Editing an antibody against a DUF433 domain-containing protein

The target is a DUF433 domain-containing protein from Poribacteria bacterium: MKKSMNKVNKMPKRTYKRVNLGKYIVADPYICHGKPTFKGTRKMVHCLIEAFESGFSIDELVDEAELPRAAIVEAIELAAKAVKKYYSVPYPKPKPIEEVIKEEAASSGGVTAGDKG

The starting antibody Fv, numbered sequentially along its heavy (H:) and light (L:) chains, was: VH: DVQLQESGPSLVKPSQTLSLTCSVTGDSITSDSWSWIRKFPGNRLEYMGYVDSEDETDYNPSLKSRISITRDTSKNQYYLDLNSVTTEDTATYYCANFEPGYWGQGTLVTVSA VL: DIVLTQSPATLSVTPGNSVSLSCRASQSTDDWVHWYQQKSHESPRLLIKYLLIRASGIPSRFRGRGRGTRFRLSINSVETEDFGMYFCQQGFSPPYTFGGGTKLEIK

In silico complex, binder last:
């Protein structure tokens, strides 16, 4: 009599969440310690990005890494989003154009201040 | 830059435990996983195992339950313990980061009566 | 276990010539192949990580290539400091394994 695995050692555990990052890219906690990879592979997205530093062109990566060109483009787009999100610093938001015009009229900035800002 | 340095005895008697320390400078050991690798006489390399940032380990089955890899984040060190050694464990032992790039200088450990 | 078979075991070359070292895996490693150089009395030095990526400080004459289970390390215009042992390593499936090495020696 053989026991099936689902009856002896079933333990309820927290389930780590897989995150879909695009058509070709996923972050799966059970693949490469949750680092973004190309779906169906263990090819890490950051390694593909580093391959450009090693002098590979997109066309070479399509061939050498066996990835669709669209997947490589998606990786580049994801990296660009990450740079913007992670390294942007606080900035004052632009005022609505109507407020800018109103402020310039009230202060008479160019007439009263001369060349002073 | 990251630097790794092995330390420990160079001579161990059979049946004893081989204990080595890897001291890491230039980065925190919490930023990577950390490996032990050994090179036997005759240029054969063996990946022994690693400890990750969650203190989880993955050991080469050839070492069965003889191996233990632990770390001490307060000292920025990690350790190899290899139990019940024999002369066949004579090798140069290296520590290295798992994200490949840095290796220690290696330490020769001879197992001999 | 994934077996890595390196060939040739020894490769004799005159400095200035180019060489290609072979590593073949017994099953898929995806891009999880690394190449190391080890000179006498030194620790291994990472040359190529993840099949294609040169490690920091490695001269551009070193290039990794591969498809499927066959991998190559190219060295264009071999220099005298390039002589030594070369190992491939897979990090895809535990236990991680190394090839048996190729000795690059002066002809």
């Amino acid at each position: 009599m053989k026991k099936s695995m689902n009856k002896v050692n079933k333990m309820p555990k927290r389930t780590y969440k897989r995150v879909n990052l695009g058509k070709y890219i996923v972050a799966d906690p059970y693949i490469c310690h949750g680092k973004p990879t190309f779906k169906g592979t263990r090819k890490m997205v950051h390694c593909l990005i580093e391959a450009f530093e090693s002098g590979f062109s997109i066309d070479e990566l399509v061939d050498e890494a066996e990835l669709p060109r669209a997947a490589i483009v998606e990786a580049i787009e994801l990296a660009a989003k990450a740079v913007k999100k992670y390294y942007s610093v606080p900035y004052p938001k632009p005022k609505p154009i109507e407020e800018v015009i109103k402020e310039e009229a009230a202060s008479s900035g160019g007439v009263t201040a001369g060349d002073k800002g | 830059d990251v630097q790794l340095q092995e330390s420990g005895p160079s001579l161990v008697k059979p049946s004893q435990t081989l204990s080595l320390t890897c001291s890491v400078t230039g980065d925190s050991i919490t930023s990577d996983s950390w490996s032990w690798i050994r090179k036997f006489p005759g240029n054969r390399l063996e990946y022994m195992g690693y400890v990750d940032s969650e203190d989880e380990t993955d050991y080469n089955p050839s070492l069965k339950s003889r191996i233990s890899i632990t770390r001490d984040t307060s000292k920025n060190q990690y350790y190899l313990d290899l139990n019940s050694v024999t002369t066949e464990d004579t090798a140069t032992y290296y520590c290295a980061n798992f994200e490949p790039g840095y290796w220690g200088q290696g330490t020769l450990v001879t197992v001999s009566a | 276990d994934i077996v890595l078979t390196q060939s040739p075991a020894t490769l004799s070359v005159t400095p200035g010539n180019s060489v290609s070292l072979s590593c073949r895996a017994s099953q898929s490693t995806d891009d999880w192949v690394h190449w190391y150089q080890q000179k006498s009395h030194e620790s291994p030095r990472l040359l190529i990580k993840y099949l294609l990526i040169r490690a920091s400080g490695i001269p551009s004459r070193f290039r990794g290539r591969g498809r499927g289970t066959r991998f190559r390390l190219s060295i264009n215009s071999v220099e005298t400091e390039d002589f030594g042992m070369y190992f491939c390593q897979q990090g895809f499936s535990p236990p991680y394994t190394f090839g048996g090495g190729t000795k690059l020696e002066i002809k």

All structures here were computed, and each effect rests on a score of the modelled interface rather than on a measurement.

The first variant combined L:D30E and L:D31A in CDR-L1 and was predicted to improve binding. Both aspartates had packed against target Lys43 and formed salt bridges with it, and L:Asp30 had also hydrogen-bonded to the backbone of target Arg42. The longer L:Glu30 kept that hydrogen bond and reached target Thr41, while L:Ala31 made no steady contact. The pose shifted, costing L:Lys49 its salt bridge to target Glu50 but adding contacts from framework residues L:Arg65, L:Gly66 and L:Arg67 to target Asp63 and Glu64. The better fit there may have outweighed the lost salt bridges. Both edits were carried forward, although their separate effects were unknown.

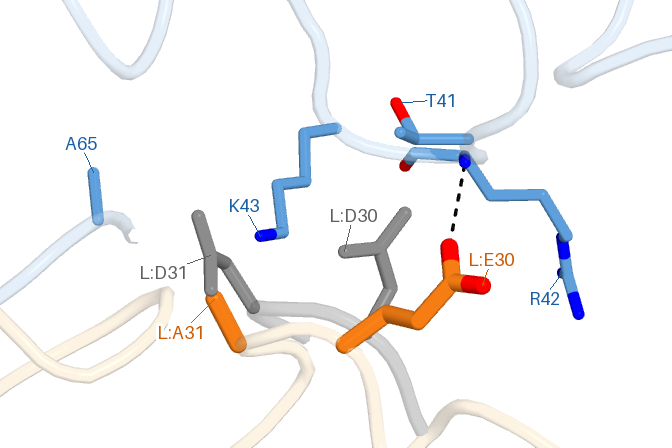
L:D30E and L:D31A near target Thr41, Arg42 and Lys43, with old side chains in gray, new ones in orange and target residues in blue. The close-ups each come from a single predicted structure, whose polar contacts are dashed; the text goes by what most predictions agree on, which may be fewer bonds.

Next came H:E54L, L:K49N and L:L52M, which together were expected to reduce affinity relative to the best design so far. Heavy position 54 had no steady contact either way. L:Lys49 had only grazed target Glu50, and the shorter, neutral asparagine lost even that. In CDR-L2, L:Leu52 had packed against target Phe56 and Glu64, whereas methionine met Phe56 and Leu61. Losing a positive charge near an acidic residue, or exchanging a branched side chain for a more flexible one, could have been the cost. None of the three was kept.

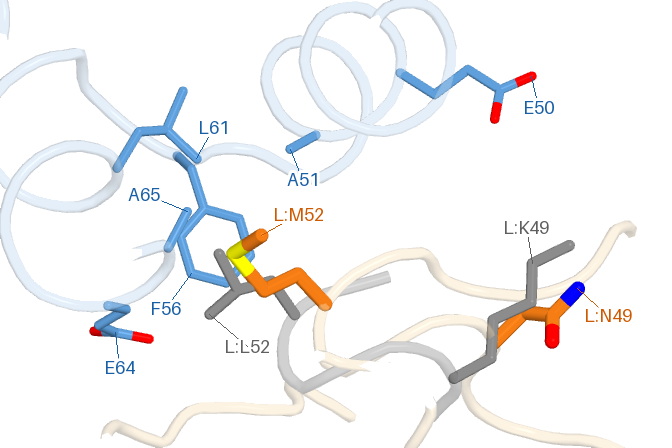
L:L52M and L:K49N with target Glu50, Phe56, Leu61 and Glu64.

L:Y50E, a single edit in CDR-L2, was predicted to impair binding severely. L:Tyr50 had rested against target Met44 and Cys47, two sulfur-containing side chains that pair well with an aromatic ring. With glutamate, the complex could not be modelled with confidence. A carboxylate offers little nonpolar surface and is costly to remove from water, so it was probably a poor match for this patch. The tyrosine stayed.

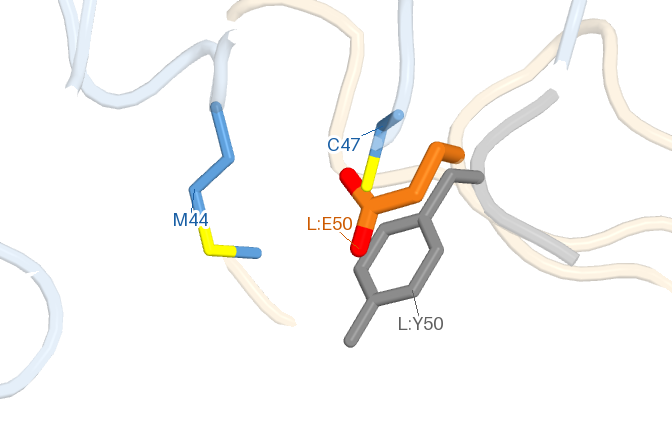
L:Y50E beside target Met44 and Cys47.

With L:A31N, the variant was superior by the score. Where alanine had made no steady contact, asparagine lightly brushed target Arg42, Lys43 and Cys47. The pose moved, and L:Arg65 stopped packing against target Glu64. A somewhat larger neutral side chain may have filled space that alanine left open, though such faint contacts explained the gain only in part. This became the best design so far.

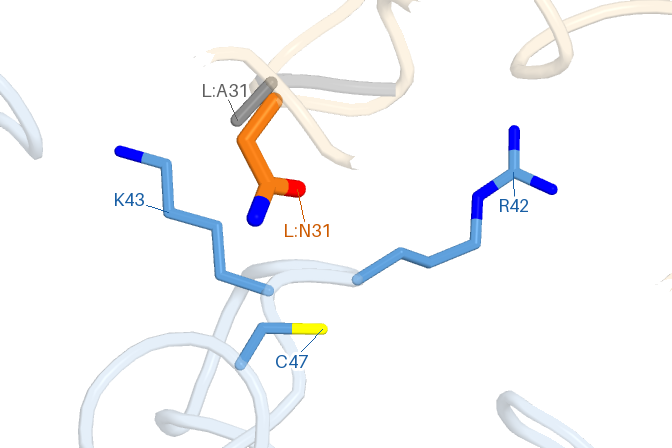
L:A31N with target Arg42, Lys43 and Cys47.

Combining L:N31T, L:W32L and L:F92L was expected to reduce affinity sharply, and gave no reliable model of the complex. Besides replacing the lightly engaged asparagine, these edits removed two aromatic rings. L:Trp32 had packed against target Cys32 and Met44 and hydrogen-bonded to the Arg42 backbone. L:Phe92, in CDR-L3, had lain against Arg42 and bonded to it through its own backbone. Leucine has neither a broad flat face nor tryptophan's ring NH, so the hold on this target loop probably suffered. The blame could not be assigned to one edit, and all were discarded.

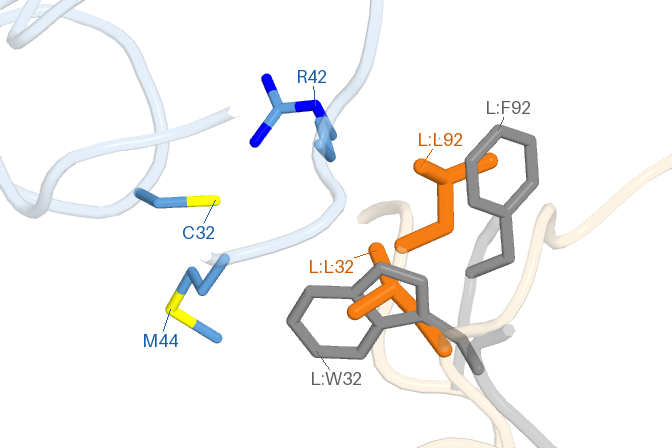
L:W32L and L:F92L around target Cys32, Arg42 and Met44.

A variant carrying H:T30S, L:W32S and L:I53V was inferior by the score. Heavy position 30 made no steady contact before or after. L:Val53 kept the isoleucine's packing against target Cys47 and Glu50 and added Ala51. Serine, however, preserved none of the contacts of L:Trp32, and the backbone hydrogen bond from L:Phe92 to target Arg42 also disappeared. The missing tryptophan was the likeliest cause, and the best design so far was unchanged.

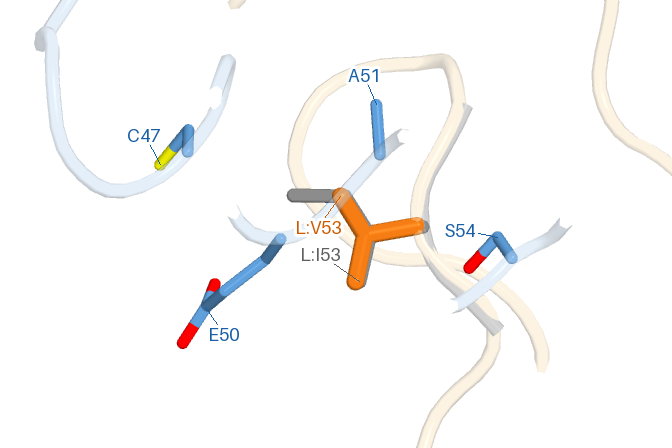
L:I53V beside target Cys47, Glu50, Ala51 and Ser54.

On its own, L:I53V was predicted to improve binding. Valine again packed against Cys47, Glu50 and Ala51 on the target helix, the pose shifted, and L:Asn31 settled against target Lys43. Valine is branched like isoleucine but one carbon smaller, which may have let the helix sit more comfortably. The edit was carried forward. It also strengthened the suspicion that L:W32S had spoiled the previous variant, showing how a useful edit can be hidden by its companions.

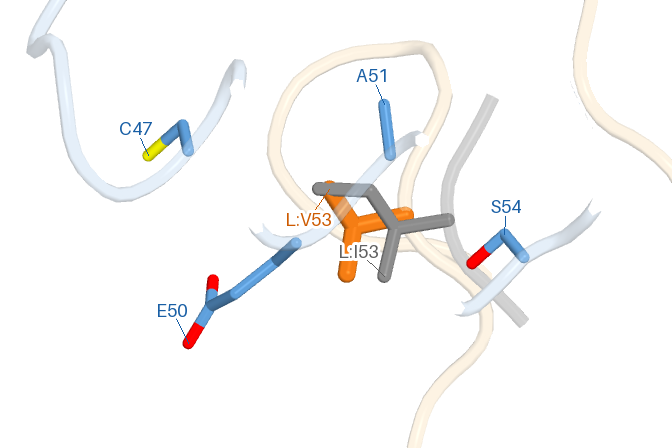
L:I53V as a single edit, with target Cys47, Glu50, Ala51 and Ser54.

The pair L:L52G and L:P94T was predicted to impair binding greatly. Position 94 in CDR-L3 had no steady contact with either side chain. Glycine gave up the leucine's packing against target Phe56 and Glu64, retaining only glancing contact with Ser54 and Phe56. The shifted pose gained some packing elsewhere, but L:Glu30 and L:Asn31 lost contacts with target Lys43, and L:Val53 left Cys47. An empty space beside Phe56 was a plausible cause, although replacing proline could also have loosened CDR-L3. Neither edit was retained.

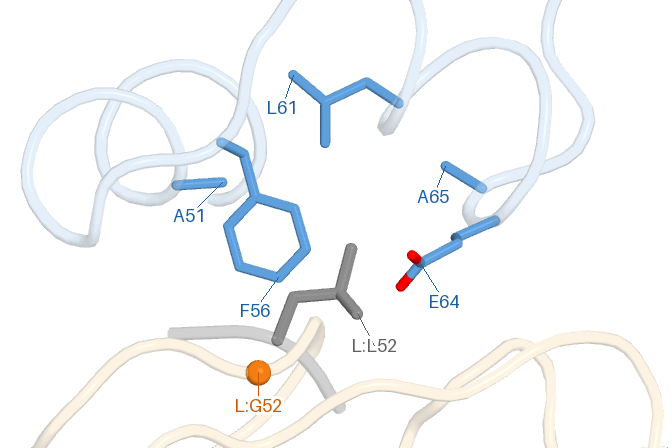
L:L52G with target Ala51, Phe56, Leu61 and Glu64.

L:Y50R was far inferior by the score. Arginine still packed against target Cys47 but lost the tyrosine's contact with Met44. As the pose changed, L:Glu30 and L:Asn31 also lost contacts with target Arg42 and Lys43. Since both charges had now fared badly at light position 50, the site appeared to favor a neutral aromatic surface, and tyrosine remained.

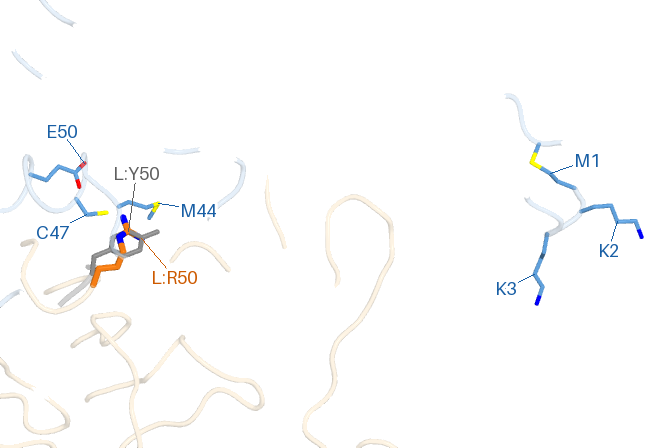
L:Y50R near target Met44, Cys47 and Glu50.

The CDR-L1 edit L:T29L left predicted binding about the same. Neither threonine nor leucine made steady contact with the target. An altered pose added contacts with target Asn6, Lys7 and Ala65, while dropping the packing of L:Val53 on Cys47 and the bond from L:Gly66 to Glu64. These changes may have offset each other, and the edit was not adopted.

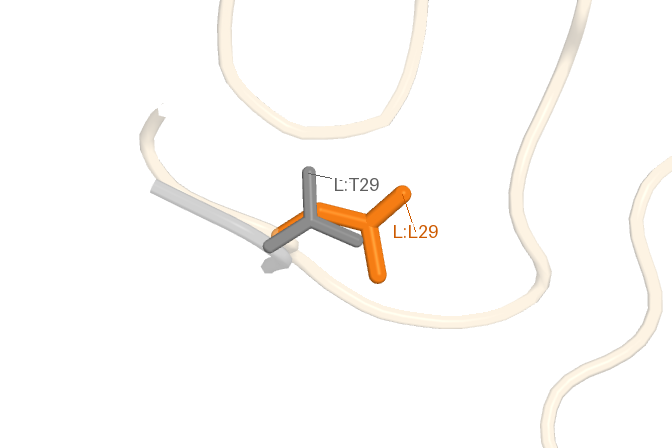
L:T29L, with no target residue close enough to be drawn.

Together, L:L52E, L:G91T and L:F92I were expected to reduce affinity drastically, and no dependable pose emerged. Glutamate put a negative charge where leucine had packed against target Phe56 and the acidic Glu64. Isoleucine removed the ring lying against target Arg42. L:Gly91 had made no steady contact, but threonine could have crowded or reshaped its loop. Any of these might have contributed, and the variant was set aside.

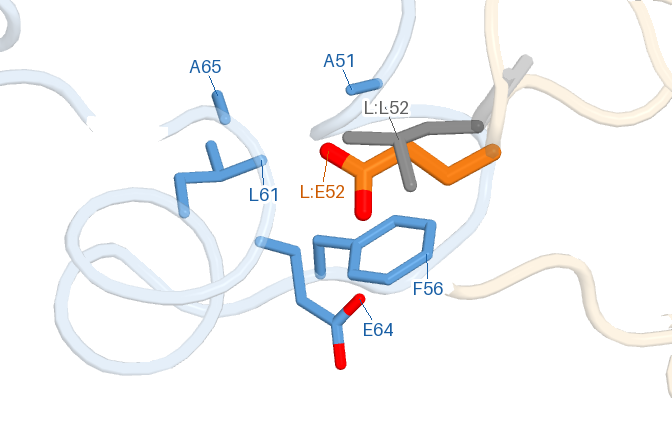
L:L52E laid onto the earlier design's pose, with target Phe56, Leu61 and Glu64.

For H:S31I in CDR-H1, no real change in affinity was expected. Neither side chain made steady contact with the target, so the added hydrophobic surface apparently had nothing to pack against. Serine was kept.

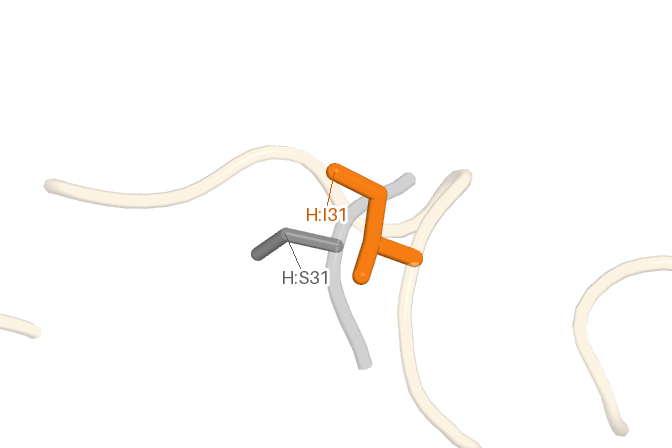
H:S31I, with no target residue near enough to be shown.

H:D52W in CDR-H2 was roughly equal by the score to the best design so far. The aspartate had made no steady contact, whereas the much larger tryptophan reached target His33. A new contact at the edge of the interface was evidently not enough, and the edit was not taken further.

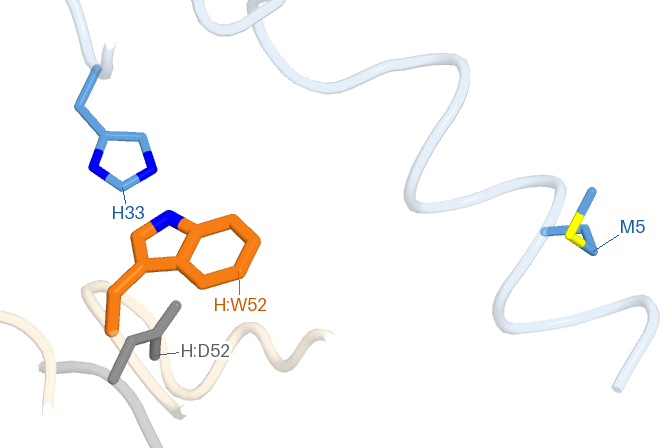
H:D52W with target Met5 and His33.

The combination of H:D55G, L:N31L and L:F92W was expected to enhance affinity. Heavy position 55 had no steady contact in either form. L:Leu31 kept the asparagine's packing against target Lys43 and added Ala65, plausibly because leucine suits both the hydrocarbon stem of lysine and the methyl group of alanine. L:Trp92 preserved the backbone hydrogen bond and packing with target Arg42 while offering it a broader ring. The pose shifted, and L:Leu52 lost contact with target Glu64. All three edits were carried forward.

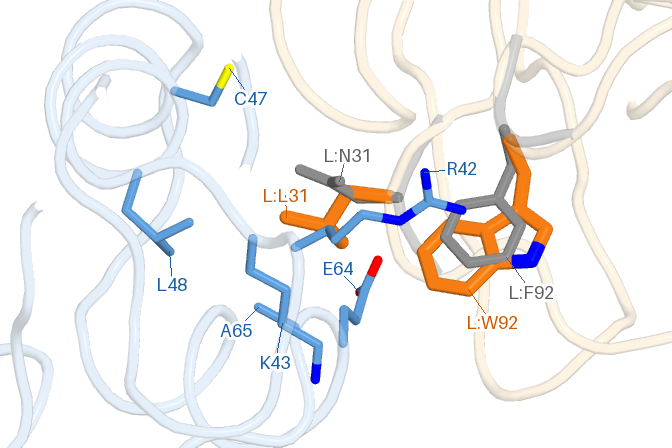
L:N31L and L:F92W with target Arg42, Lys43 and Ala65.

Reversing one of them with H:G55D made little difference to predicted binding. The position still had no steady contact, although L:Arg67 lost a hydrogen bond to the backbone of target Asp63. This suggested that the previous gain came from one or both light-chain edits. Glycine stayed in the best design so far.

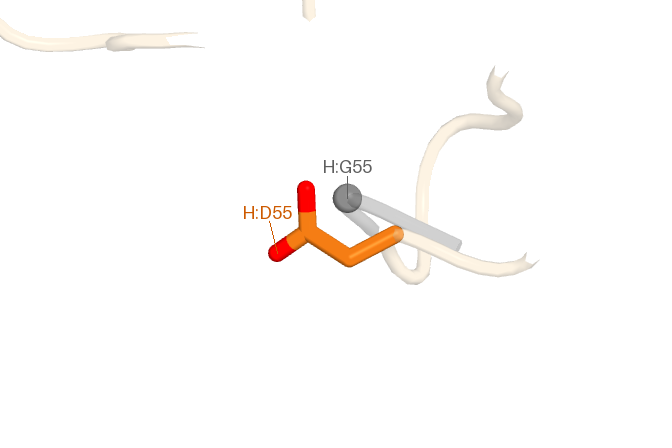
H:G55D, with no target residue within drawing distance.

H:E99Q in CDR-H3 was also neutral by the score. H:Glu99 had formed a salt bridge with target Lys35 in the starting design, but by now it made no steady contact, and neither did glutamine. Its charge seemed dispensable in this pose, and the edit was not kept.

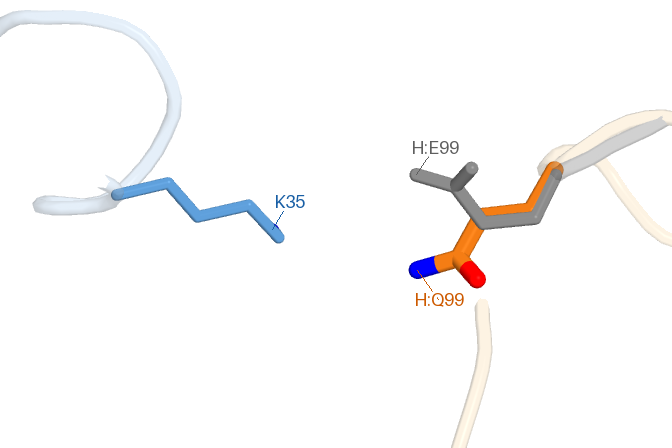
H:E99Q and target Lys35, with the old binder laid onto the new pose.

The set H:E99S, L:E30L and L:L51S was predicted to impair binding heavily, leaving no trustworthy pose. H:Glu99 had had no steady contact, and L:Leu51 had only skimmed target Glu64. L:Glu30, in contrast, had packed along target Thr41, Arg42 and Lys43 and hydrogen-bonded to the backbone of the latter two. A leucine side chain cannot accept those bonds, making L:E30L the leading suspect, though it was not tested alone. The variant was dropped.

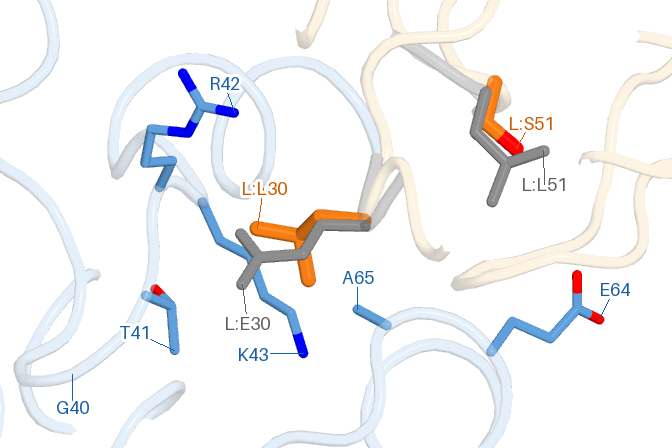
L:E30L and L:L51S laid onto the earlier design's pose, with target Thr41, Arg42, Lys43 and Glu64.

The best design overall differed from the start by L:D30E, L:D31L, L:I53V, L:F92W and H:D55G. It was far superior by the score and had a confidently modelled interface. Its sequence was: VH: DVQLQESGPSLVKPSQTLSLTCSVTGDSITSDSWSWIRKFPGNRLEYMGYVDSEGETDYNPSLKSRISITRDTSKNQYYLDLNSVTTEDTATYYCANFEPGYWGQGTLVTVSA VL: DIVLTQSPATLSVTPGNSVSLSCRASQSTELWVHWYQQKSHESPRLLIKYLLVRASGIPSRFRGRGRGTRFRLSINSVETEDFGMYFCQQGWSPPYTFGGGTKLEIK

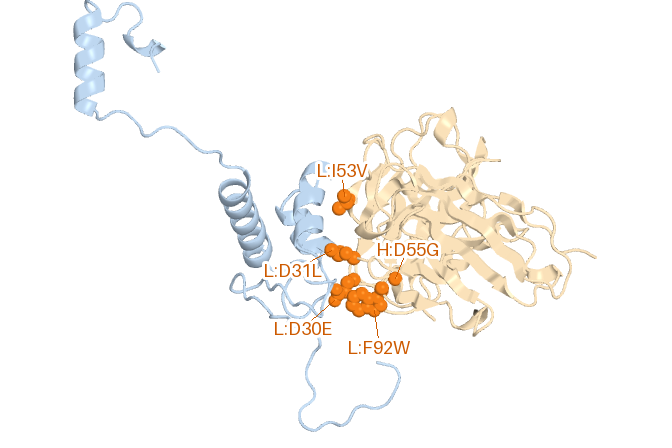
The whole final complex, with the target in pale blue, the binder in pale orange and side chains that differ from the start as orange spheres.

For this target, the predictions favored an interface carried by the light chain. Along the target loop from Thr41 to Met44, they favored a hydrogen-bond acceptor at L:Glu30, a neutral packing side chain at L:Leu31, and large aromatic rings at L:Trp32 and L:Trp92. Beside it, the preferred designs had aromatic L:Tyr50 against target Met44 and Cys47, compact L:Val53 against the Cys47 helix, and hydrophobic L:Leu52 against Phe56. L:Arg54 hydrogen-bonded with target Ser54, while L:Arg63, L:Arg65 and L:Arg67 matched the acidic Glu60, Asp63, Glu64 and Glu66, and the L:Gly66 backbone bonded to Glu64. These last five binder positions were never edited, so their importance was inferred from contacts alone.

The predictions argued most directly against a charge at light position 50. Combined edits also cautioned against losing the rings at light positions 32 and 92, replacing L:Leu52, or making L:Glu30 nonpolar. Single edits to the heavy chain offered no clear predicted gain.